# Substitutions in a minibinder designed against a Succinivibrionaceae dUTP diphosphatase

Target sequence: MKVKPLVKDFISPEYKTESAGGMDIYFQEDVTLVAGKDNVVNLGFAAEVPAGHVALLLPRSGAGIKGIGLRNTVGVIDSDYRGEWIAHIVIDEQGDNFAGREIVFKRGERAIQSLIVPVAVETIEIVDELSETARGAGGFGSTK

Starting binder, 81 residues: MEYIDDRFLREIVERARERGLDDRGLRRLMLSAMRKNGIKQLDVFERDGRFWARIVDDDFEVLFPISEDTAEIIRRALRAR

Computed backbone of the complex, before any changes:
Amino acid sequence: MKVKPLVKDFISPEYKTESAGGMDIYFQEDVTLVAGKDNVVNLGFAAEVPAGHVALLLPRSGAGIKGIGLRNTVGVIDSDYRGEWIAHIVIDEQGDNFAGREIVFKRGERAIQSLIVPVAVETIEIVDELSETARGAGGFGSTK
Amino acid sequence: MEYIDDRFLREIVERARERGLDDRGLRRLMLSAMRKNGIKQLDVFERDGRFWARIVDDDFEVLFPISEDTAEIIRRALRAR
């Protein structure tokens, strides 16, 4: 995937292991995430998502367990988007009297990953009937 | 480290009270809980007229408000030897 840095001393996304489905995305600067806010974080690059694919933005599993999420659940980046990648990060808070919980990341730390996923784009046809299958509408384990 | 907020500290303080521990006993319990949770650093400080705890592990730094009473109890325990 072609990546255009938008900041100096850019820390590139990377796949940490051979079997990794997602690339880790590093914070390009220190960030403080505040509970109860939409924390808008510029990720410091634009990229060329391959045709026939989308990029998904997700929390890393370790970050998700600590209460980090995305406001839009999953970011979807289309293959023709050339703008900066931006994460809208939210963090969990507990109780009324303790609002304002913060999570701090330094430059070079990470909480977000991205998957590049092949997608089918279909022509939508509205019909009265669908073809029959062993599964049908029932959700039973019909292919046994 | 799992999700951590002020309940983490309150539960440790409550456990120490149930066991009749003094400040040194509370400190030992806190250090044990830090080791079990991979916590490298625990601080208490005042900012913007509120008391805060700061907890650091290998991956994250988390700050959360705490009561003045919890802050005082934890500070005393951290100074105990």

The site on this dUTP diphosphatase comprises a strand (target E102–F105), the preceding loop (D92–R101) and a helical patch around target K66. The binder's third strand pairs with the target strand through the backbones of binder E61 and L63, while binder Y3 lies against target K66, Q94 and R101.

All structures and outcomes here are model predictions, unverified by experiment. Each candidate is built on and compared with the template, the best design so far. Substitutions always refer to the binder.

## 1. R50L

Binder R50, in the second strand, grazes target A99. Predicted recognition of the target is poorer than with the template. Leucine makes no stable contact, and binder R7 leaves target Q94. A long polar side chain may better suit this loop edge.

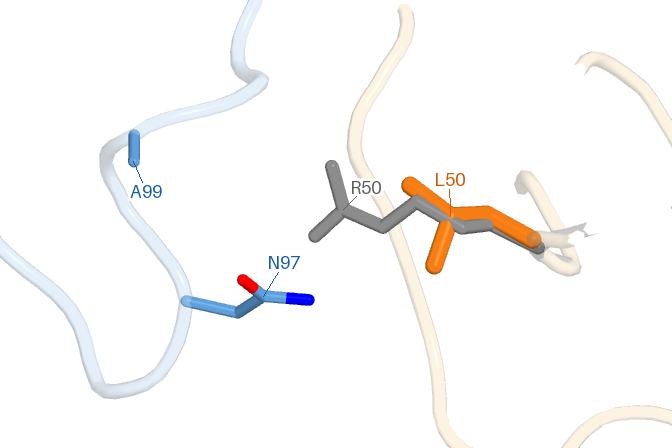
R50L near target N97 and A99, with the old side chain gray, the new one orange and target residues blue. The close-ups each come from a single predicted structure, whose polar contacts are dashed; the text follows the consensus of the predictions, so the two can differ.

## 2. L63S

Binder L63 pairs with target E102 through its backbone. The variant is predicted to bind far less avidly, and no reliable pose emerges. Serine retains the backbone groups, so lost side-chain bulk may destabilize the pairing strand.

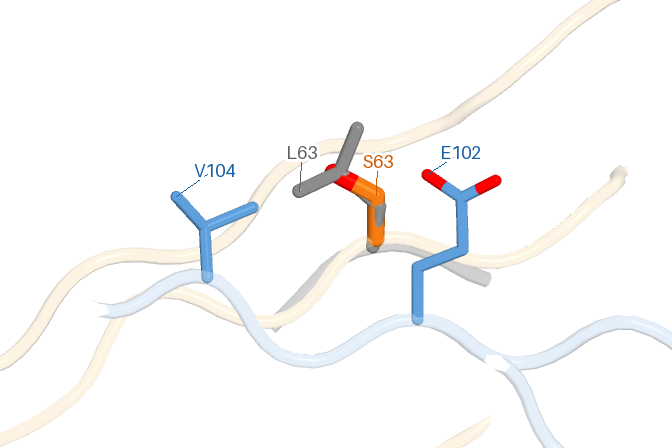
L63S beside target E102 and V104.

## 3. F60D

Binder F60, in the third strand, packs against target G62, A63, K66 and F105. Predicted affinity is essentially unchanged. Aspartate forms a salt bridge with target K66 while binder D57 loses its own, so the changes may cancel.

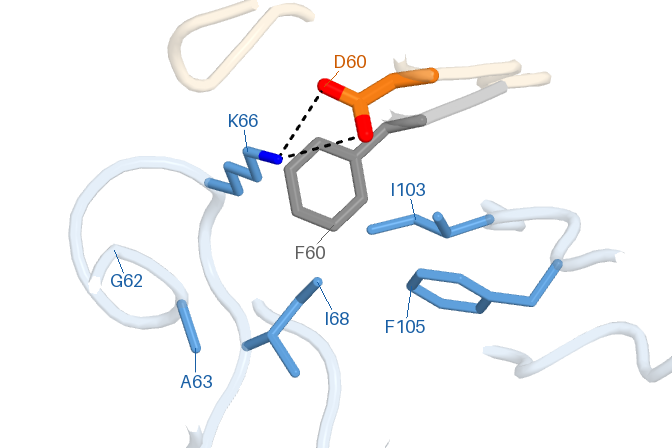
F60D among target G62, A63, K66 and F105.

## 4. F60A

Alanine replaces the same ring between target K66 and F105. The modelled binding improves, and this candidate becomes the template. Alanine still touches both residues, and binder V62 now reaches target K66, suggesting that a small side chain lets the strand settle better.

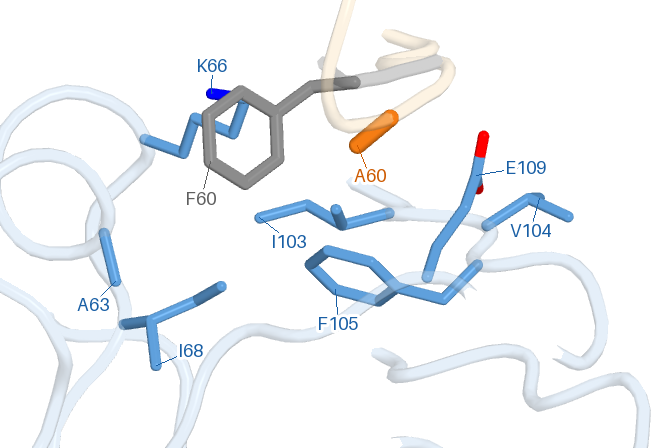
F60A near target A63, K66 and F105.

## 5. F51H/L63Y/F64D

Binder F51 has no stable target contact, L63 pairs with target E102, and F64 brushes target R101. The complex is expected to be about as tight as the template's. Tyrosine adds packing on target E102 and V104, and aspartate bridges to target R101. Binder W52 and E61 lose packing, possibly offsetting these gains.

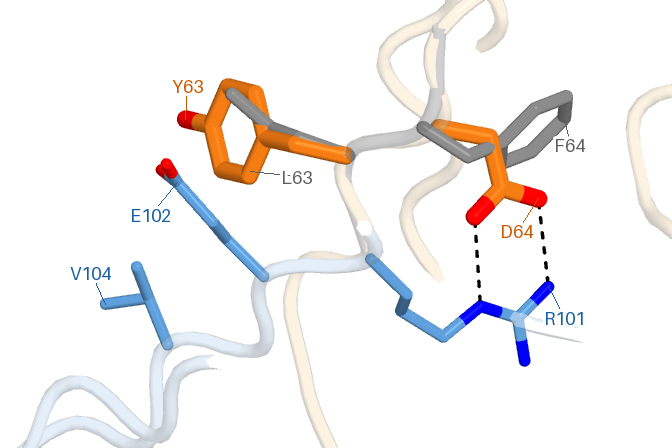
L63Y and F64D with target R101, E102 and V104.

## 6. F64D

Here the light contact between binder F64 and target R101 is changed alone. The predicted influence on binding is neutral. The salt bridge forms again, and binder W52 again leaves target G100. The ion pair may barely repay the cost of displacing water.

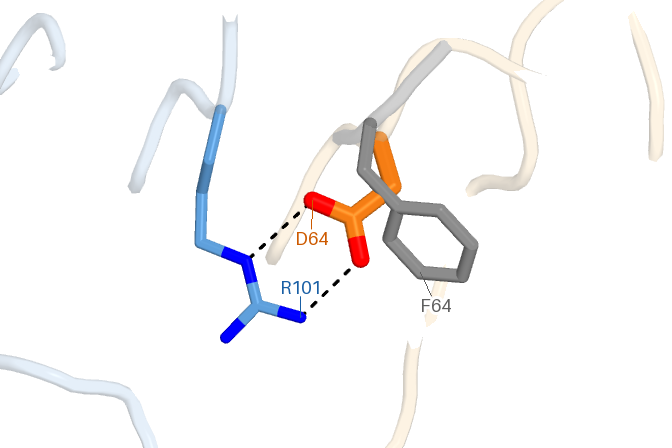
F64D beside target R101.

## 7. V62Y

Binder V62 packs against target K66, R101 and I103. Predicted recognition falls. Tyrosine hydrogen-bonds to target K66 but gives up R101, and binder A60 loses its contact with target K66. The ring is probably too bulky here.

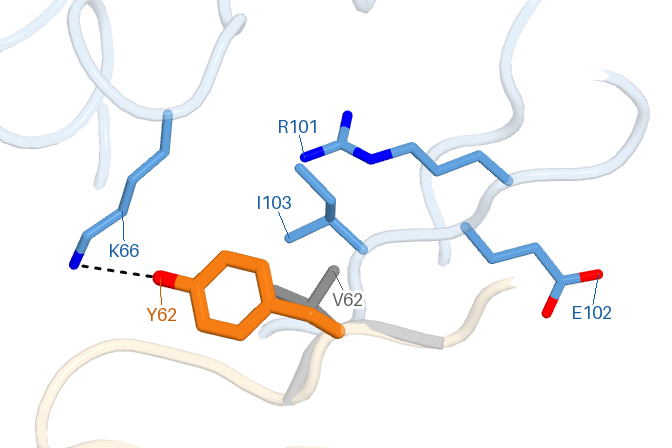
V62Y among target K66, R101 and I103.

## 8. D6S

Binder D6, in the first helix, has no stable target contact. The variant is predicted to bind less avidly than the template. Serine skims target N97 and binder W52 leaves target G100, but the contacts offer no clear explanation.

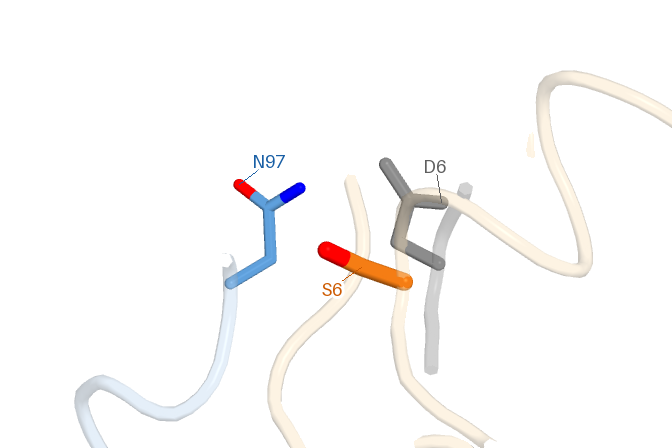
D6S near target N97.

## 9. E61R/S67T/E72R

Binder E61 pairs with and packs on target V104, while S67 and E72 make no stable target contact. Computed affinity rises, and all three substitutions enter the template. R61 keeps the pairing, adds a hydrogen bond to the target V104 backbone and forms a salt bridge with target E109. It also packs on target K106 despite their like charges. These contacts plausibly explain the gain, although no candidate isolates E61R.

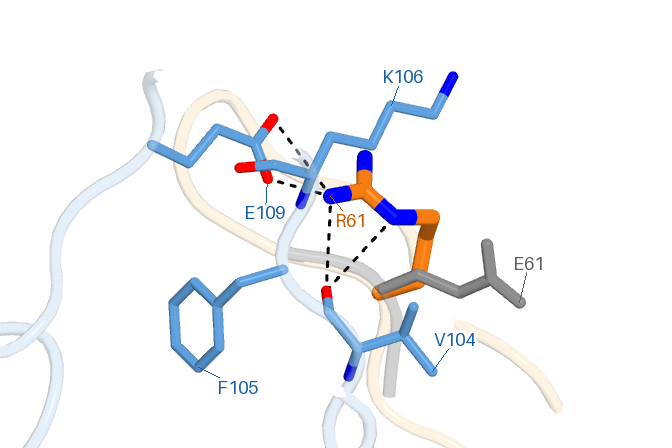
E61R with target V104, K106 and E109.

## 10. I4L/R47L/L63V

Binder I4 hydrogen-bonds through its backbone to target R101, R47 forms a salt bridge with target E102, and L63 pairs with that glutamate. Modelled binding is much worse, with no dependable pose. Leucine cannot replace the R47 charge, but any of the three could contribute.

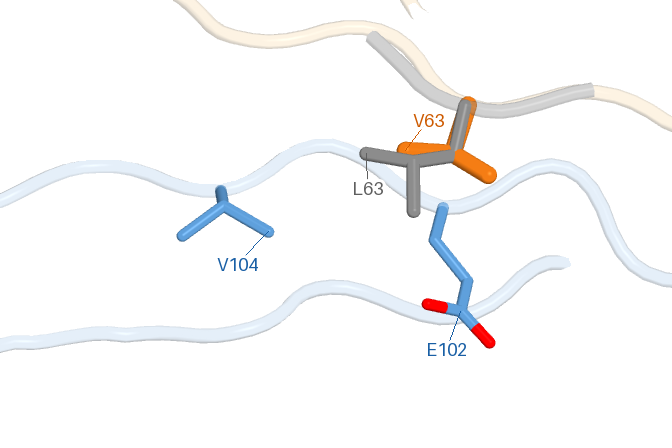
L63V, laid onto the template's pose, beside target E102 and V104.

## 11. I4D/R50V/P65M

Binder I4 bonds to target R101, R50 to the backbone of target A99, and P65 grazes target N97 and A99. The complex is predicted to be far looser. D4 gains a salt bridge with target R101, and M65 a backbone bond with target G100. However, V50 loses its contact and binder Y3 loses interactions with target K66 and D92, which may outweigh the additions.

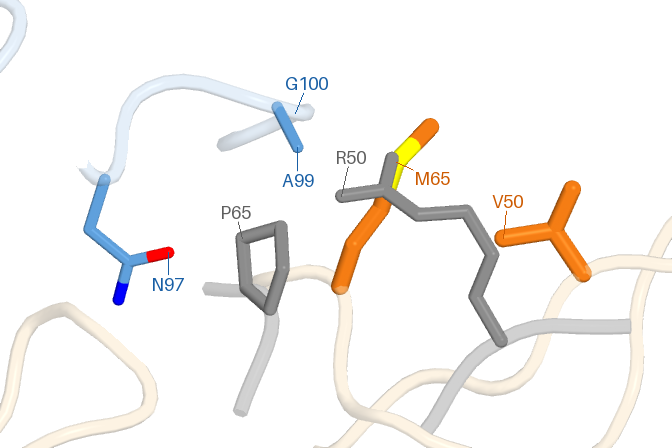
P65M and R50V near target N97, A99 and G100.

## 12. M1G/M30L/L63Y

Binder M1 packs on target I65, M30 in the second helix has no stable target contact, and L63 pairs with target E102. The combination is predicted to favor binding and becomes the template. G1 only brushes target I65, while Y63 keeps the pairing and covers target E102 and V104. That packing may help, but L63Y also appears in neutral candidate 5, so credit remains uncertain.

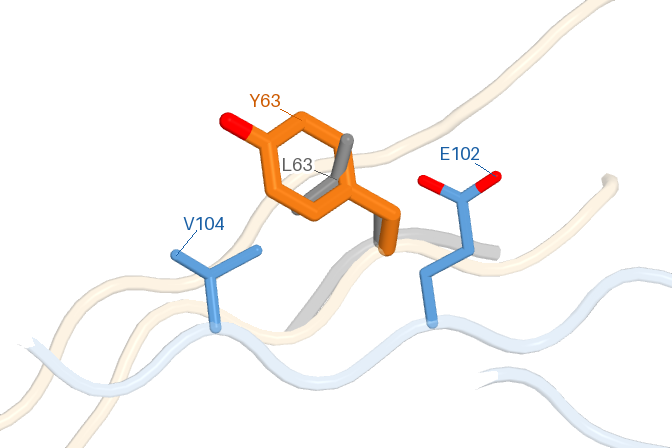
L63Y beside target E102 and V104.

## 13. R10G/D59N/P65F

Binder R10 and D59 form salt bridges with target D96 and K66, respectively, and P65 packs on target G100. Predicted recognition is poorer. N59 reaches target F105 and the R110 backbone, and F65 stays on target G100. Both bridges disappear, a plausible cause, and glycine may also weaken the first helix.

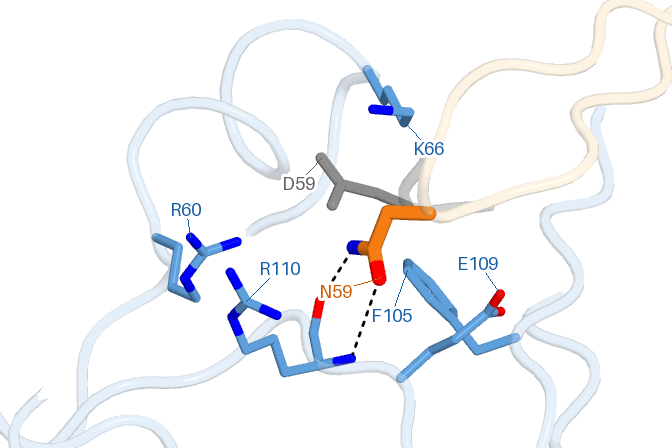
D59N near target K66, F105 and R110.

## 14. R61P

Binder R61 pairs with target V104 and contacts target K106 and E109. The variant is expected to bind far less avidly, and the model finds no convincing pose. Proline lacks both the backbone NH used in strand pairing and arginine's charge, which probably explains the loss.

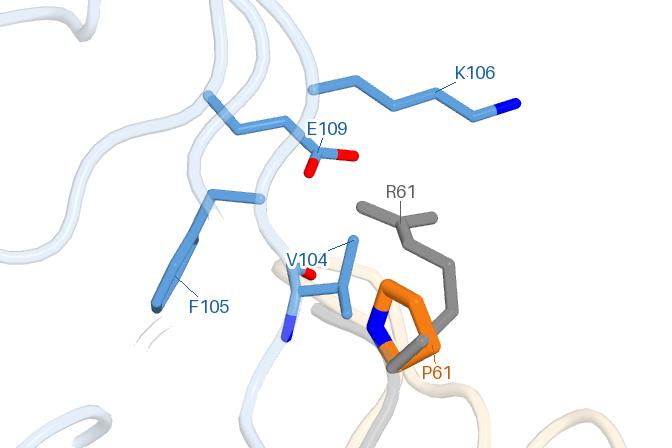
R61P, laid onto the template's pose, near target V104, K106 and E109.

## 15. R47H/W52S/R61N

Binder R47 and R61 bridge to target E102 and E109, respectively, and W52 rests on target G100. Predicted affinity drops sharply, and no reliable pose remains. Removing two cationic side chains and a large aromatic one may strip too much support, though their shares are unknown.

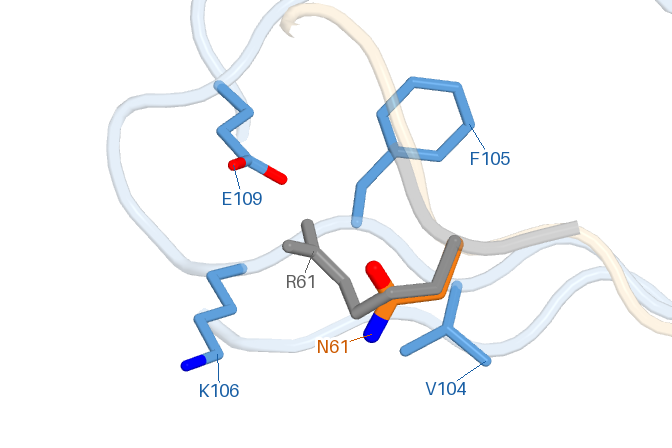
R61N, laid onto the template's pose, near target V104, K106 and E109.

## 16. L30I/R61E/Y63R

Binder L30 has no stable target contact, R61 engages target V104, K106 and E109, and Y63 covers target E102 and V104. Modelled binding worsens. Both backbone pairings survive, and R63 bridges to target E102. This apparently fails to offset the lost side-chain contacts with target V104, K106 and E109, and the lost bridge from binder D59 to target K66.

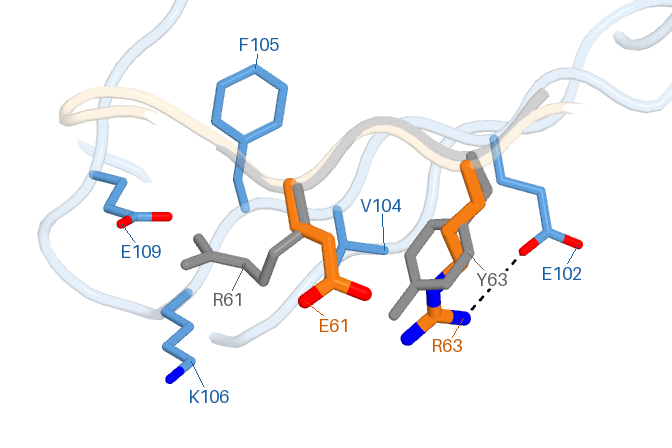
R61E and Y63R along target E102, V104, K106 and E109.

## 17. R10Y/A60G/R61K

Binder R10 bridges to target D96, A60 touches target K66 and F105, and R61 reaches target V104 and E109. The complex is expected to be much looser, with no trustworthy pose. Tyrosine removes a charge, glycine may loosen the strand, and lysine offers fewer hydrogen-bond donors than arginine. Their effects cannot be separated.

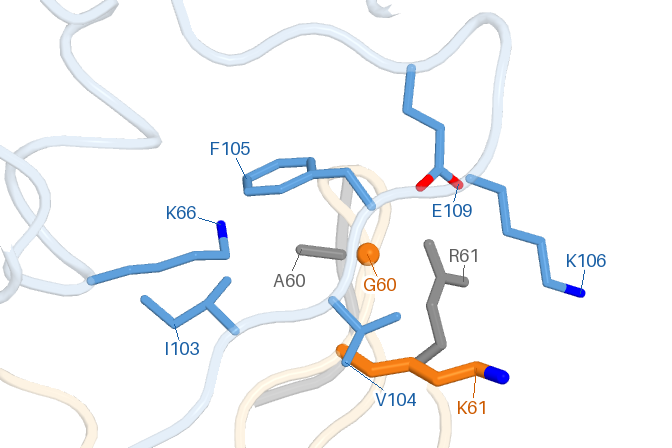
R61K and A60G, laid onto the template's pose, near target K66, V104, F105 and E109.

## 18. G1F/D59Q/I66S

Binder G1 and I66 graze target I65 and N97, respectively, and D59 bridges to target K66. The combination is predicted to disfavor binding strongly. F1 and Q59 make only glancing contacts, and S66 makes no stable one. The lost salt bridge may contribute, as may poorer packing within the binder.

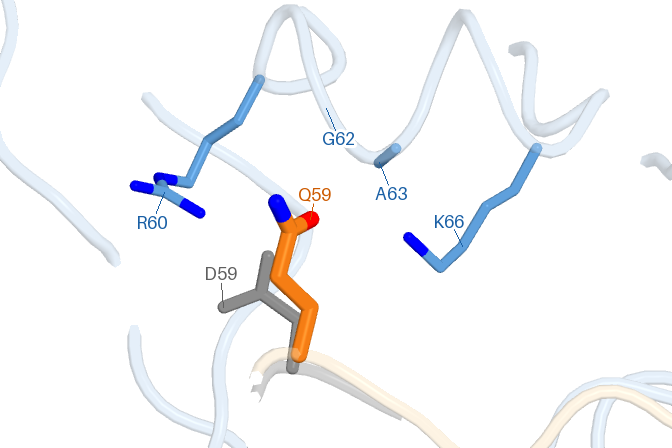
D59Q near target R60, G62, A63 and K66.

## The resulting design

Candidate 12 is the best overall, carrying M1G/M30L/F60A/E61R/L63Y/S67T/E72R. Its predicted binding is far better than the starting binder's, and its interface is modelled with confidence.

Final sequence: GEYIDDRFLREIVERARERGLDDRGLRRLLLSAMRKNGIKQLDVFERDGRFWARIVDDDARVYFPITEDTARIIRRALRAR

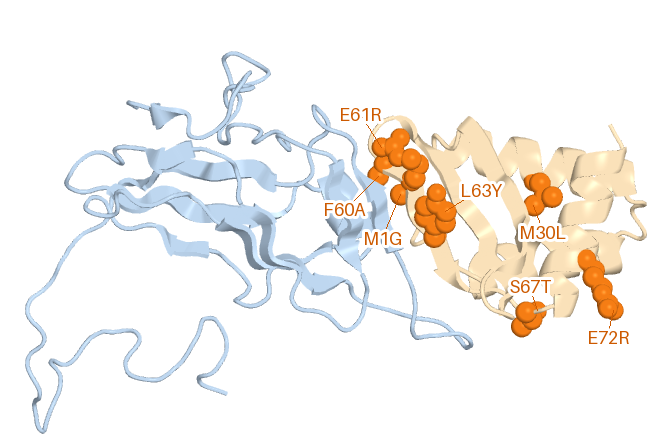
The final complex, with the target pale blue, the binder pale orange and side chains differing from the start as orange spheres.

## What the predictions favor

The interface centers on backbone pairing of binder positions 61 and 63 with target V104 and E102. The predictions favor alanine at binder 60 and compact valine at 62. They also support arginine at 61, reaching target E109, and a large side chain such as tyrosine at 63, although neither is tested alone.

Around this strand, the favored design matches the target's charges: binder D57 and D59 meet target K66, binder R47 meets target E102, and binder R10 meets target D96. Binder Y3, I4, R50, W52 and P65 hold the target's D92–R101 loop.

Within the binder, the predictions argue against proline at 61, serine at 63, tyrosine at 62, leucine at 50 and serine at 6. Combinations that remove established salt bridges fare poorly, while adding one, as with F60D or F64D, brings no predicted gain by itself.